# Editing a minibinder against a Haloplanus PEP-utilizing enzyme

The target is a PEP-utilizing enzyme from Haloplanus, possibly a single domain of it.

Target sequence: MAEGFHYTGASIINGTSASTGRATGYAHCVEVDLPEGDRLRFEHIHGVENIQEGDIVVMPDLLPAMCEWVDDADGFVVYGEERLTGRGSTYARQLEIPAVIDCPDIQSKVSTGDVLTVDCNAQWVLIHDQETS

Starting binder: SRAKRLYRIAKKILKLLKEQLKDDEEAMELIEFFEDQVEQKNEEIEESDDEERDEEVFQKAIRRLIKFYKKNGKDPEALEKVLQ

The predicted pose of the binder on its target:
């Protein structure tokens, strides 16, 4: 067993539930290239075209142009959204997609390919696997 | 073009949703979100050279609008007429 590798089975990131239900899938973390001082626009978000059916999409916000891609996802983590009246929350609630918001620390803890569970009853994101990069 | 035809279908569904759900503030916010996506894509097809992708985007948008309409809309016959 390698020094520094630890297997814990799960890590928890608390957030706010925007919808109901639970979904498990591979994380797809969108890439953000936002110049300091700028407002987030779709041109700053990359990698949405690589979302796979059944993924959990990890994103700062849900912008209208992203929705052509996020329809294939089973769950959302909208880490920059703080209010349940936001676009990501409303989208998830109305389309019945499990979603957790208000978890800005997730960016440092989750990578694309990690296995996540979004659990709206528990109000958390559960990270199942150790990073294997 | 086929993408423009699909865009017009999406617009008709959006119009029905706005008329039927105008007093539902939460629904209207999402309807406007869907409309923003459709209008932004329509602006892009003016200079697009990938009509097959453009059609796919509007087909997905229409499917999403139909799903929302079936959950929240009030006049299924009106939707059927738009889709004929």
């Amino acid at each position: 067993m390698a020094e520094g590798f630890h297997y814990t089975g799960a890590s928890i990131i608390n957030g706010t539930s925007a919808s109901t239900g639970r979904a498990t899938g591979y994380a797809h973390c969108v890439e953000v290239d936002l110049p300091e001082g700028d407002r987030l626009r779709f041109e700053h978000i990359h990698g949405v075209e690589n979302i796979q059916e059944g993924d959990i999409v990890v994103m700062p916000d849900l912008l209208p142009a992203m929705c052509e891609w996020v329809d294939d996802a089973d769950g959302f983590v909208v880490y920059g959204e703080e209010r349940l009246t936001g676009r990501g929350s409303t989208y998830a609630r109305q389309l019945e997609i499990p979603a957790v918001i208000d978890c800005p620390d997730i960016q440092s803890k989750v990578s694309t390919g990690d296995v996540l569970t979004v659990d709206c009853n528990a109000q958390w994101v559960l990270i199942h696997d150790q990073e294997t990069s | 073009s086929r993408a423009k035809r699909l865009y017009r279908i999406a617009k008709k569904i959006l119009k029905l949703l706005k008329e039927q759900l105008k007093d539902d503030e939460e629904a209207m916010e999402l309807i406007e979100f869907f409309e923003d996506q459709v209008e932004q894509k329509n602006e892009e097809i003016e200079e697009s050279d990938d009509e097959e992708r453009d059609e796919e985007v509007f087909q997905k948008a229409i499917r999403r609008l139909i799903k929302f309409y079936k959950k929240n809309g009030k006049d299924p016959e009106a939707l059927e007429k738009v889709l004929q």

All structures and binding effects here are model predictions, not experimental findings.

## Step 1: R53E

What does R53E, in binder helix 3, do to the starting design?

Result: The variant ranks far below its parent, the best design so far. Arg53 forms a salt bridge with target Glu68 and rests against target Trp69. With glutamate, the model finds no reliable placement for the binder, plausibly because an attraction has become a repulsion.

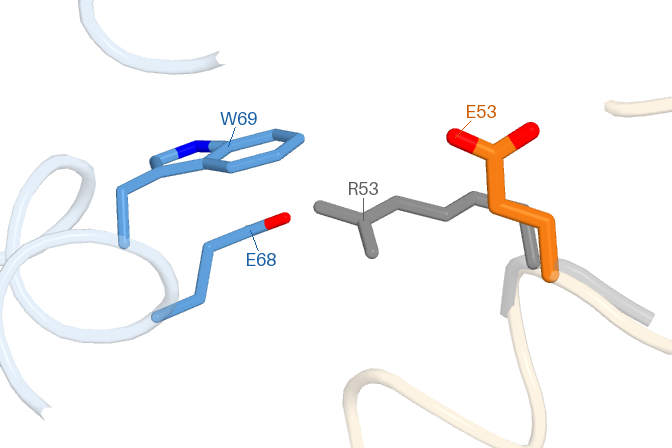
R53E overlaid on the parent's pose near target Glu68 and Trp69, with the old side chain gray, the new one orange and target residues blue. In every panel, a dashed line is a polar contact in that particular model; some don't hold up in repeat predictions, and the text doesn't count them.

## Step 2: R53S

How does a neutral residue, R53S, fare there?

Result: It too ranks far lower, with no dependable pose. Serine cannot repel target Glu68, so losing arginine's charge and reach seems costly in itself.

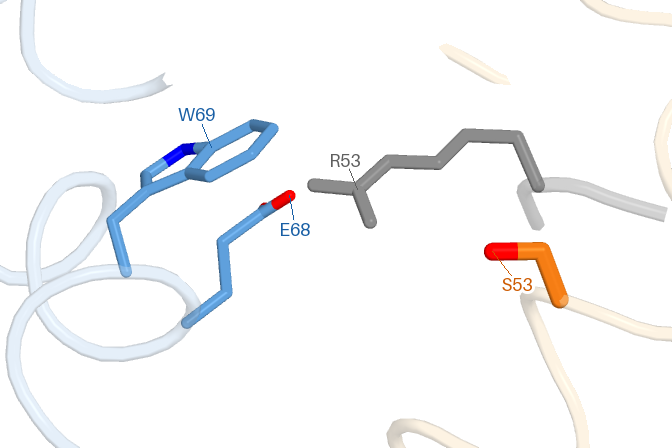
R53S overlaid on the parent's pose, with target Glu68 and Trp69.

## Step 3: D36N, R53L, V57L

What happens when D36N in helix 2 joins R53L and V57L in helix 3?

Result: The design is predicted to bind worse, and its placement is uncertain. In the parent, Asp36 touches target Pro64 and Val57 lies against target Glu68. Leucine cannot keep Arg53's salt bridge, a likely cost, but the edits cannot be judged separately.

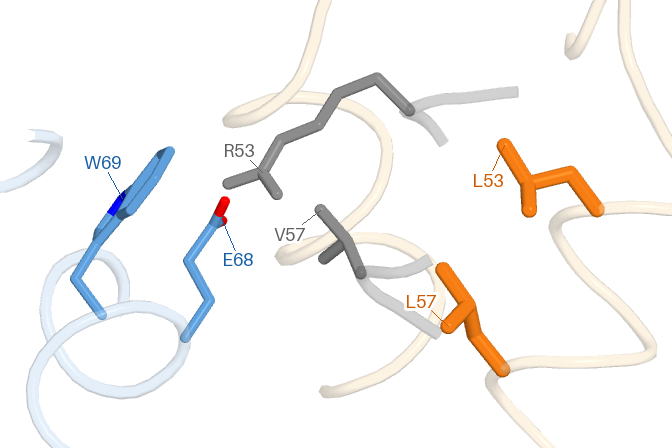
R53L and V57L overlaid on the parent's pose, with target Glu68 and Trp69.

## Step 4: V57Y

What is the effect of V57Y alone?

Result: The variant ranks lower and lacks a trustworthy pose. Compact valine fits against target Glu68, where an aromatic ring may be too bulky.

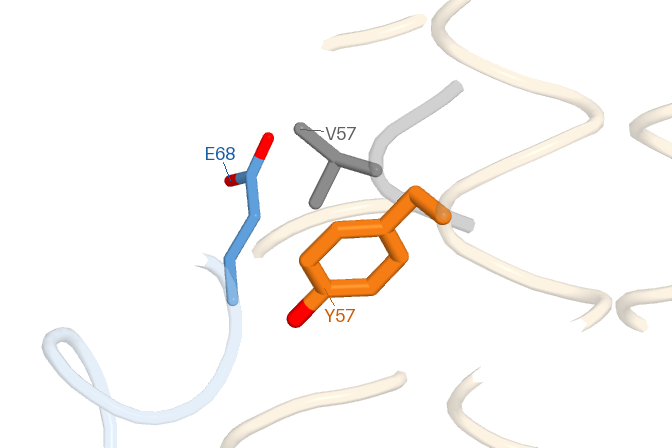
V57Y beside target Glu68.

## Step 5: F68Y

Further along helix 3, what does F68Y do?

Result: By the model, binding becomes less likely, and the pose is unsettled. Binder Phe68 leans on target Gln94. Tyrosine adds only a hydroxyl, which may lack room or a hydrogen-bond partner.

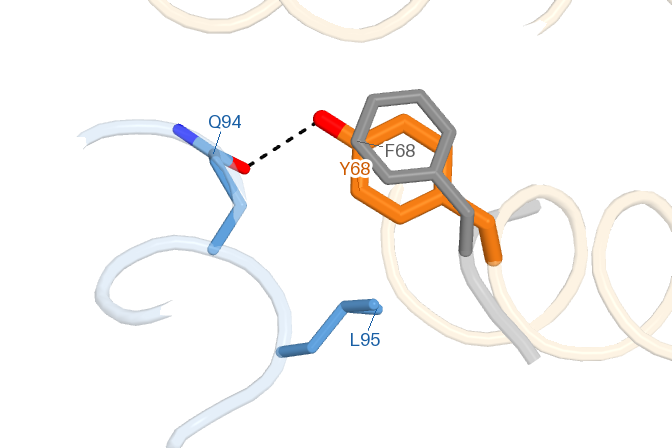
F68Y with target Gln94 and Leu95.

## Step 6: V57A

How does a smaller side chain, V57A, compare?

Result: It ranks lower, again without a reliable placement. Alanine probably gives up valine's contact with target Glu68. Together with tyrosine, this suggests that position 57 prefers something near valine's size. The starting design is still the parent.

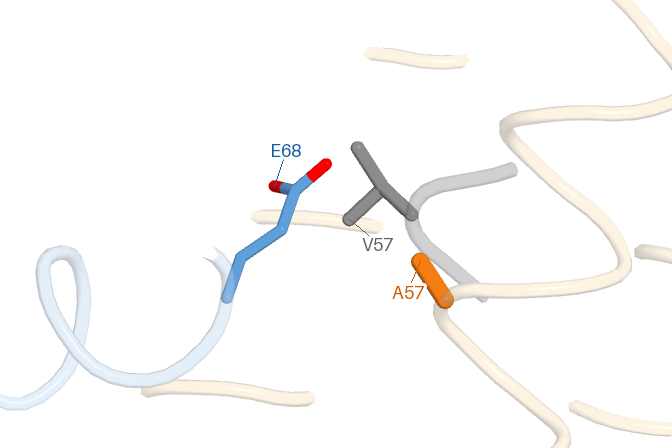
V57A beside target Glu68.

## Step 7: R8N

What follows from R8N, in helix 1?

Result: Predicted binding improves, and this design becomes the parent. Neither residue makes lasting contact with the target, and binder Lys71 loses its hydrogen bond to the backbone of target Gln94. The contacts do not explain the gain.

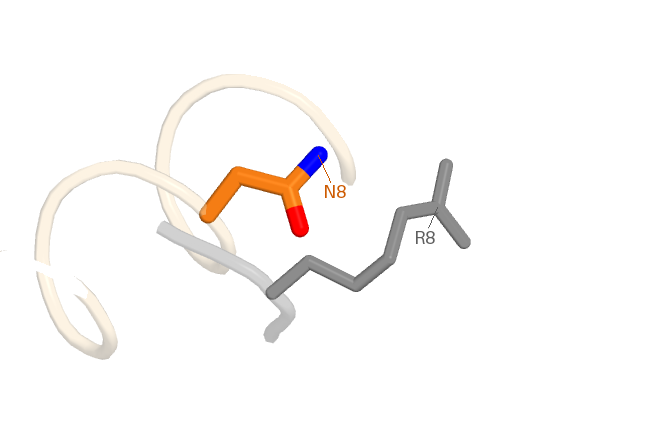
R8N, with no target residue close enough to draw.

## Step 8: N72R

How does the new parent respond to N72R in helix 3?

Result: The variant is far less likely to bind, by the model, which cannot place it with confidence. Asn72 hydrogen-bonds to target Gln94. Arginine can donate hydrogen bonds too, but may be too long to fit where the short amide does.

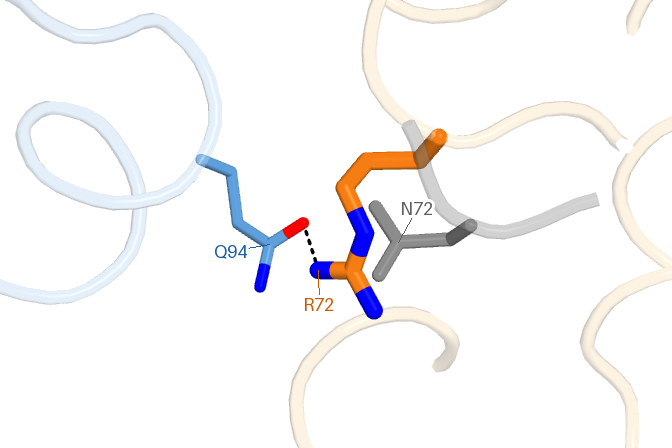
N72R beside target Gln94.

## Step 9: D36E, Q40D, F58A

What do D36E and Q40D in helix 2, plus F58A in helix 3, do together?

Result: The design ranks far higher, and all three edits carry forward. Glu36 keeps aspartate's contact with target Pro64 and adds a salt bridge to target Arg87, presumably through its extra methylene. Gln40 only grazed target Ala65, while Asp40 has no persistent target contact, nor does either residue at 58. Binder Glu26 also gains a hydrogen bond to target Gln94. The new bridge is an appealing explanation, but no variant isolates it.

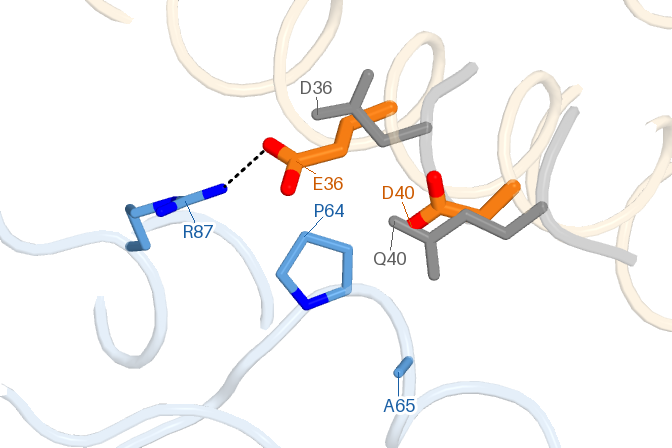
D36E and Q40D with target Pro64, Ala65 and Arg87.

## Step 10: E26D

What does shortening an acid in helix 2, E26D, do?

Result: The model predicts much worse binding. Glu26 lies against target Thr90, forms a salt bridge with Arg93 and hydrogen-bonds to Gln94. Aspartate holds none of these, and a new bridge from binder Lys67 to target Glu96 does not compensate. The charge is unchanged, so reach appears to matter.

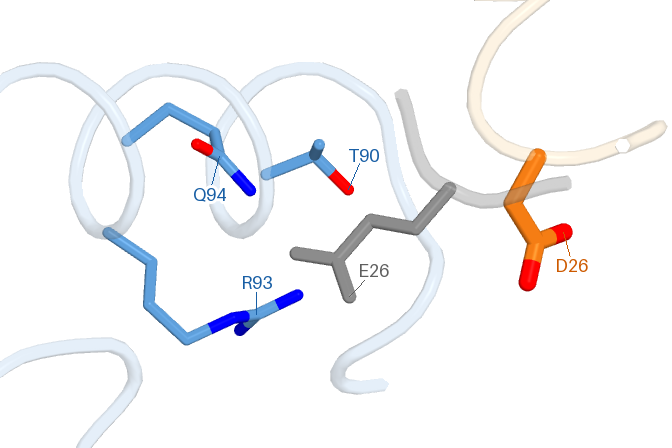
E26D with target Thr90, Arg93 and Gln94.

## Step 11: L30R

One helical turn along, how does L30R fare?

Result: It ranks far lower, with no credible pose. Leu30 nestles among target Thr90, Tyr91 and Gln94. Arginine would probably crowd this spot and partly bury a charge where a nonpolar side chain fits.

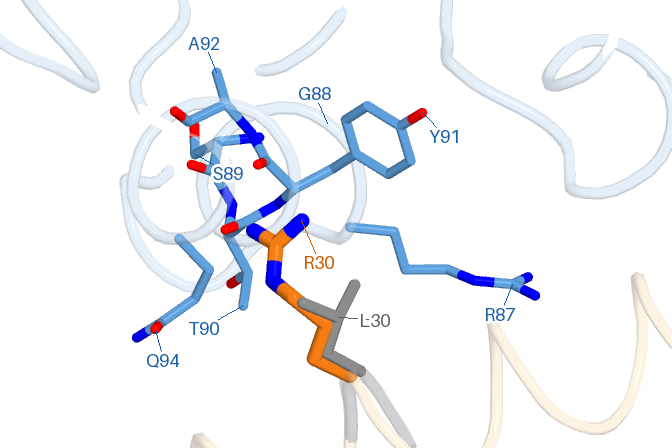
L30R overlaid on the parent's pose, with target residues including Thr90, Tyr91 and Gln94.

## Step 12: F33Q

Another turn along, what does F33Q do?

Result: Binding is predicted to be far worse, and the placement becomes unreliable. Phe33 sits at the heart of the interface, against target Leu62, Leu63, Pro64, Cys67, Arg87 and Tyr91. A flexible polar amide is likely a poor substitute for a ring on this largely hydrophobic surface.

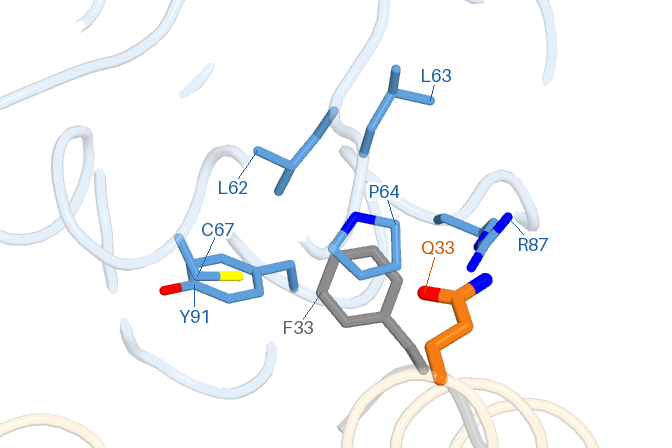
F33Q overlaid on the parent's pose, with target Leu62, Leu63, Pro64, Cys67, Arg87 and Tyr91.

## Step 13: F33N, Q37L, N72S

What comes of combining F33N and Q37L in helix 2 with N72S in helix 3?

Result: The combination falls far below the parent and has no well-defined pose. It replaces the central ring, Gln37 beside target Pro64, and Asn72, the partner of target Gln94. Step 12 suggests that losing Phe33 could suffice, so little can be concluded about the other edits.

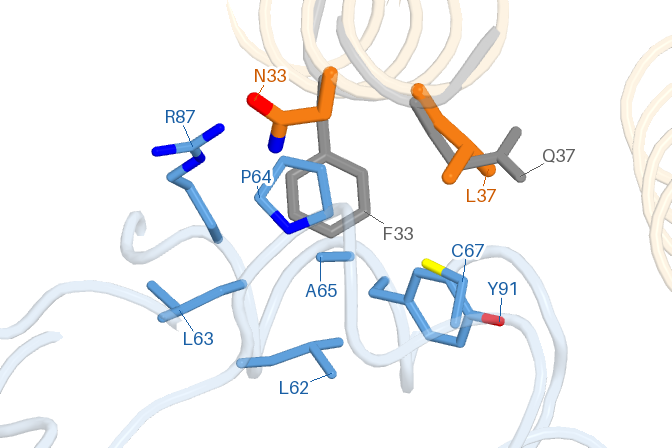
F33N and Q37L overlaid on the parent's pose, with target residues including Leu63, Pro64, Cys67 and Tyr91.

## Step 14: K74L

What about K74L, in the loop after helix 3?

Result: The variant ranks higher and takes over as the parent. Neither lysine nor leucine stays in touch with the target. Nearby, binder Lys71 comes to rest against target Glu96 and loses a hydrogen bond to the backbone of target Arg93. Any benefit is probably indirect, and these shifts do not establish its cause.

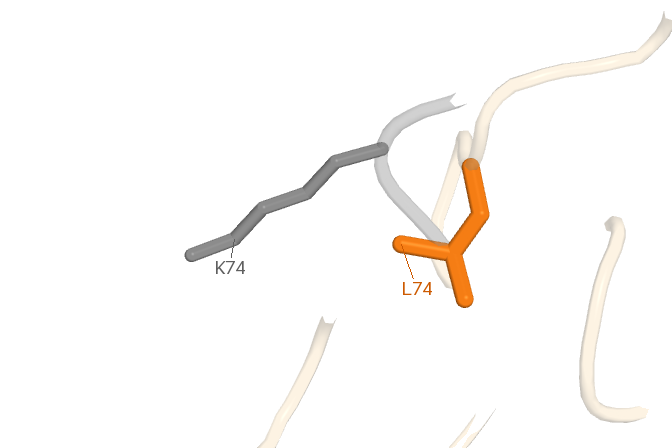
K74L, with no target residue near enough to show.

## Step 15: Q37S, V57L, A61S

How do Q37S in helix 2 and V57L and A61S in helix 3 act together?

Result: By the model, the design is much less likely to bind. Ser37 keeps glutamine's contacts with target Pro64 and Cys67 and adds hydrogen bonds to the Pro64 backbone and Glu68. Ser61 also bonds to target Glu68, where alanine had no regular contact. Position 57 moves from target Glu68 to Trp69, and binder Glu26, Glu29 and Leu30 gain contacts along the target helix carrying Thr90, Gln94 and Leu95.

However, binder Arg53 loses its bridge to target Glu68, and binder Arg64 leaves target Tyr91 and Leu95. These losses may outweigh the additions, though no single edit can be blamed.

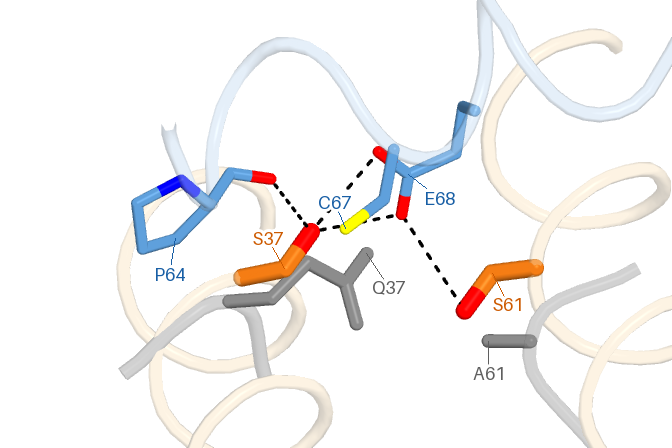
Q37S and A61S with target Pro64, Cys67 and Glu68.

## Step 16: E44Y

What does E44Y, in helix 2, change?

Result: It ranks far lower, and the parent stays. Neither residue holds a target contact, and binder Lys71 slips away from target Glu96. That small change hardly explains so large a drop.

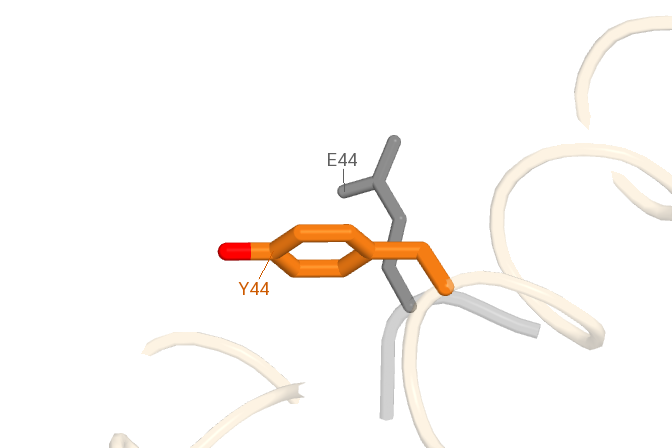
E44Y, with no target residue within drawing range.

## What this target wants

The best design comes from step 14 and carries R8N, D36E, Q40D, F58A and K74L. It ranks far above the start, with a confidently predicted interface.

Final binder: SRAKRLYNIAKKILKLLKEQLKDDEEAMELIEFFEEQVEDKNEEIEESDDEERDEEVAQKAIRRLIKFYKKNGLDPEALEKVLQ

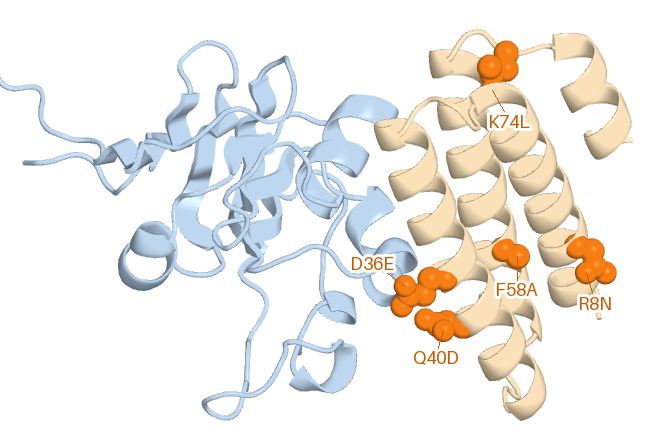
The final complex, with the target pale blue, the binder pale orange and side chains that differ from the start as orange spheres.

On binder helix 2, the predictions favor a hydrophobic center: an aromatic ring at 33 over the target's Leu62, Leu63, Pro64, Cys67 and Tyr91, with Leu30 and Phe34 also against Tyr91. Long acids flank it, Glu26 reaching target Arg93 and Glu36 reaching target Arg87, although Glu36 was only tried alongside other edits.

On helix 3, they favor positive side chains facing the target's acids. Arg53 pairs with target Glu68, as does Lys41 from helix 2. Lys60 pairs with target Asp72 and Arg64 with target Asp71, though Arg53 alone among these was edited. Fit also appears to matter, with compact Val57 against target Glu68, and Phe68 and the short amide of Asn72 at target Gln94.

The predictions argue against removing the positive charge at binder position 53, shortening 26, putting arginine at 30 or 72, replacing the ring at 33 with an amide, resizing 57, or placing tyrosine at 44 or 68. Added hydrogen bonds do not guarantee a higher rank, and positions without target contacts, such as 8, 44 and 74, can move it either way.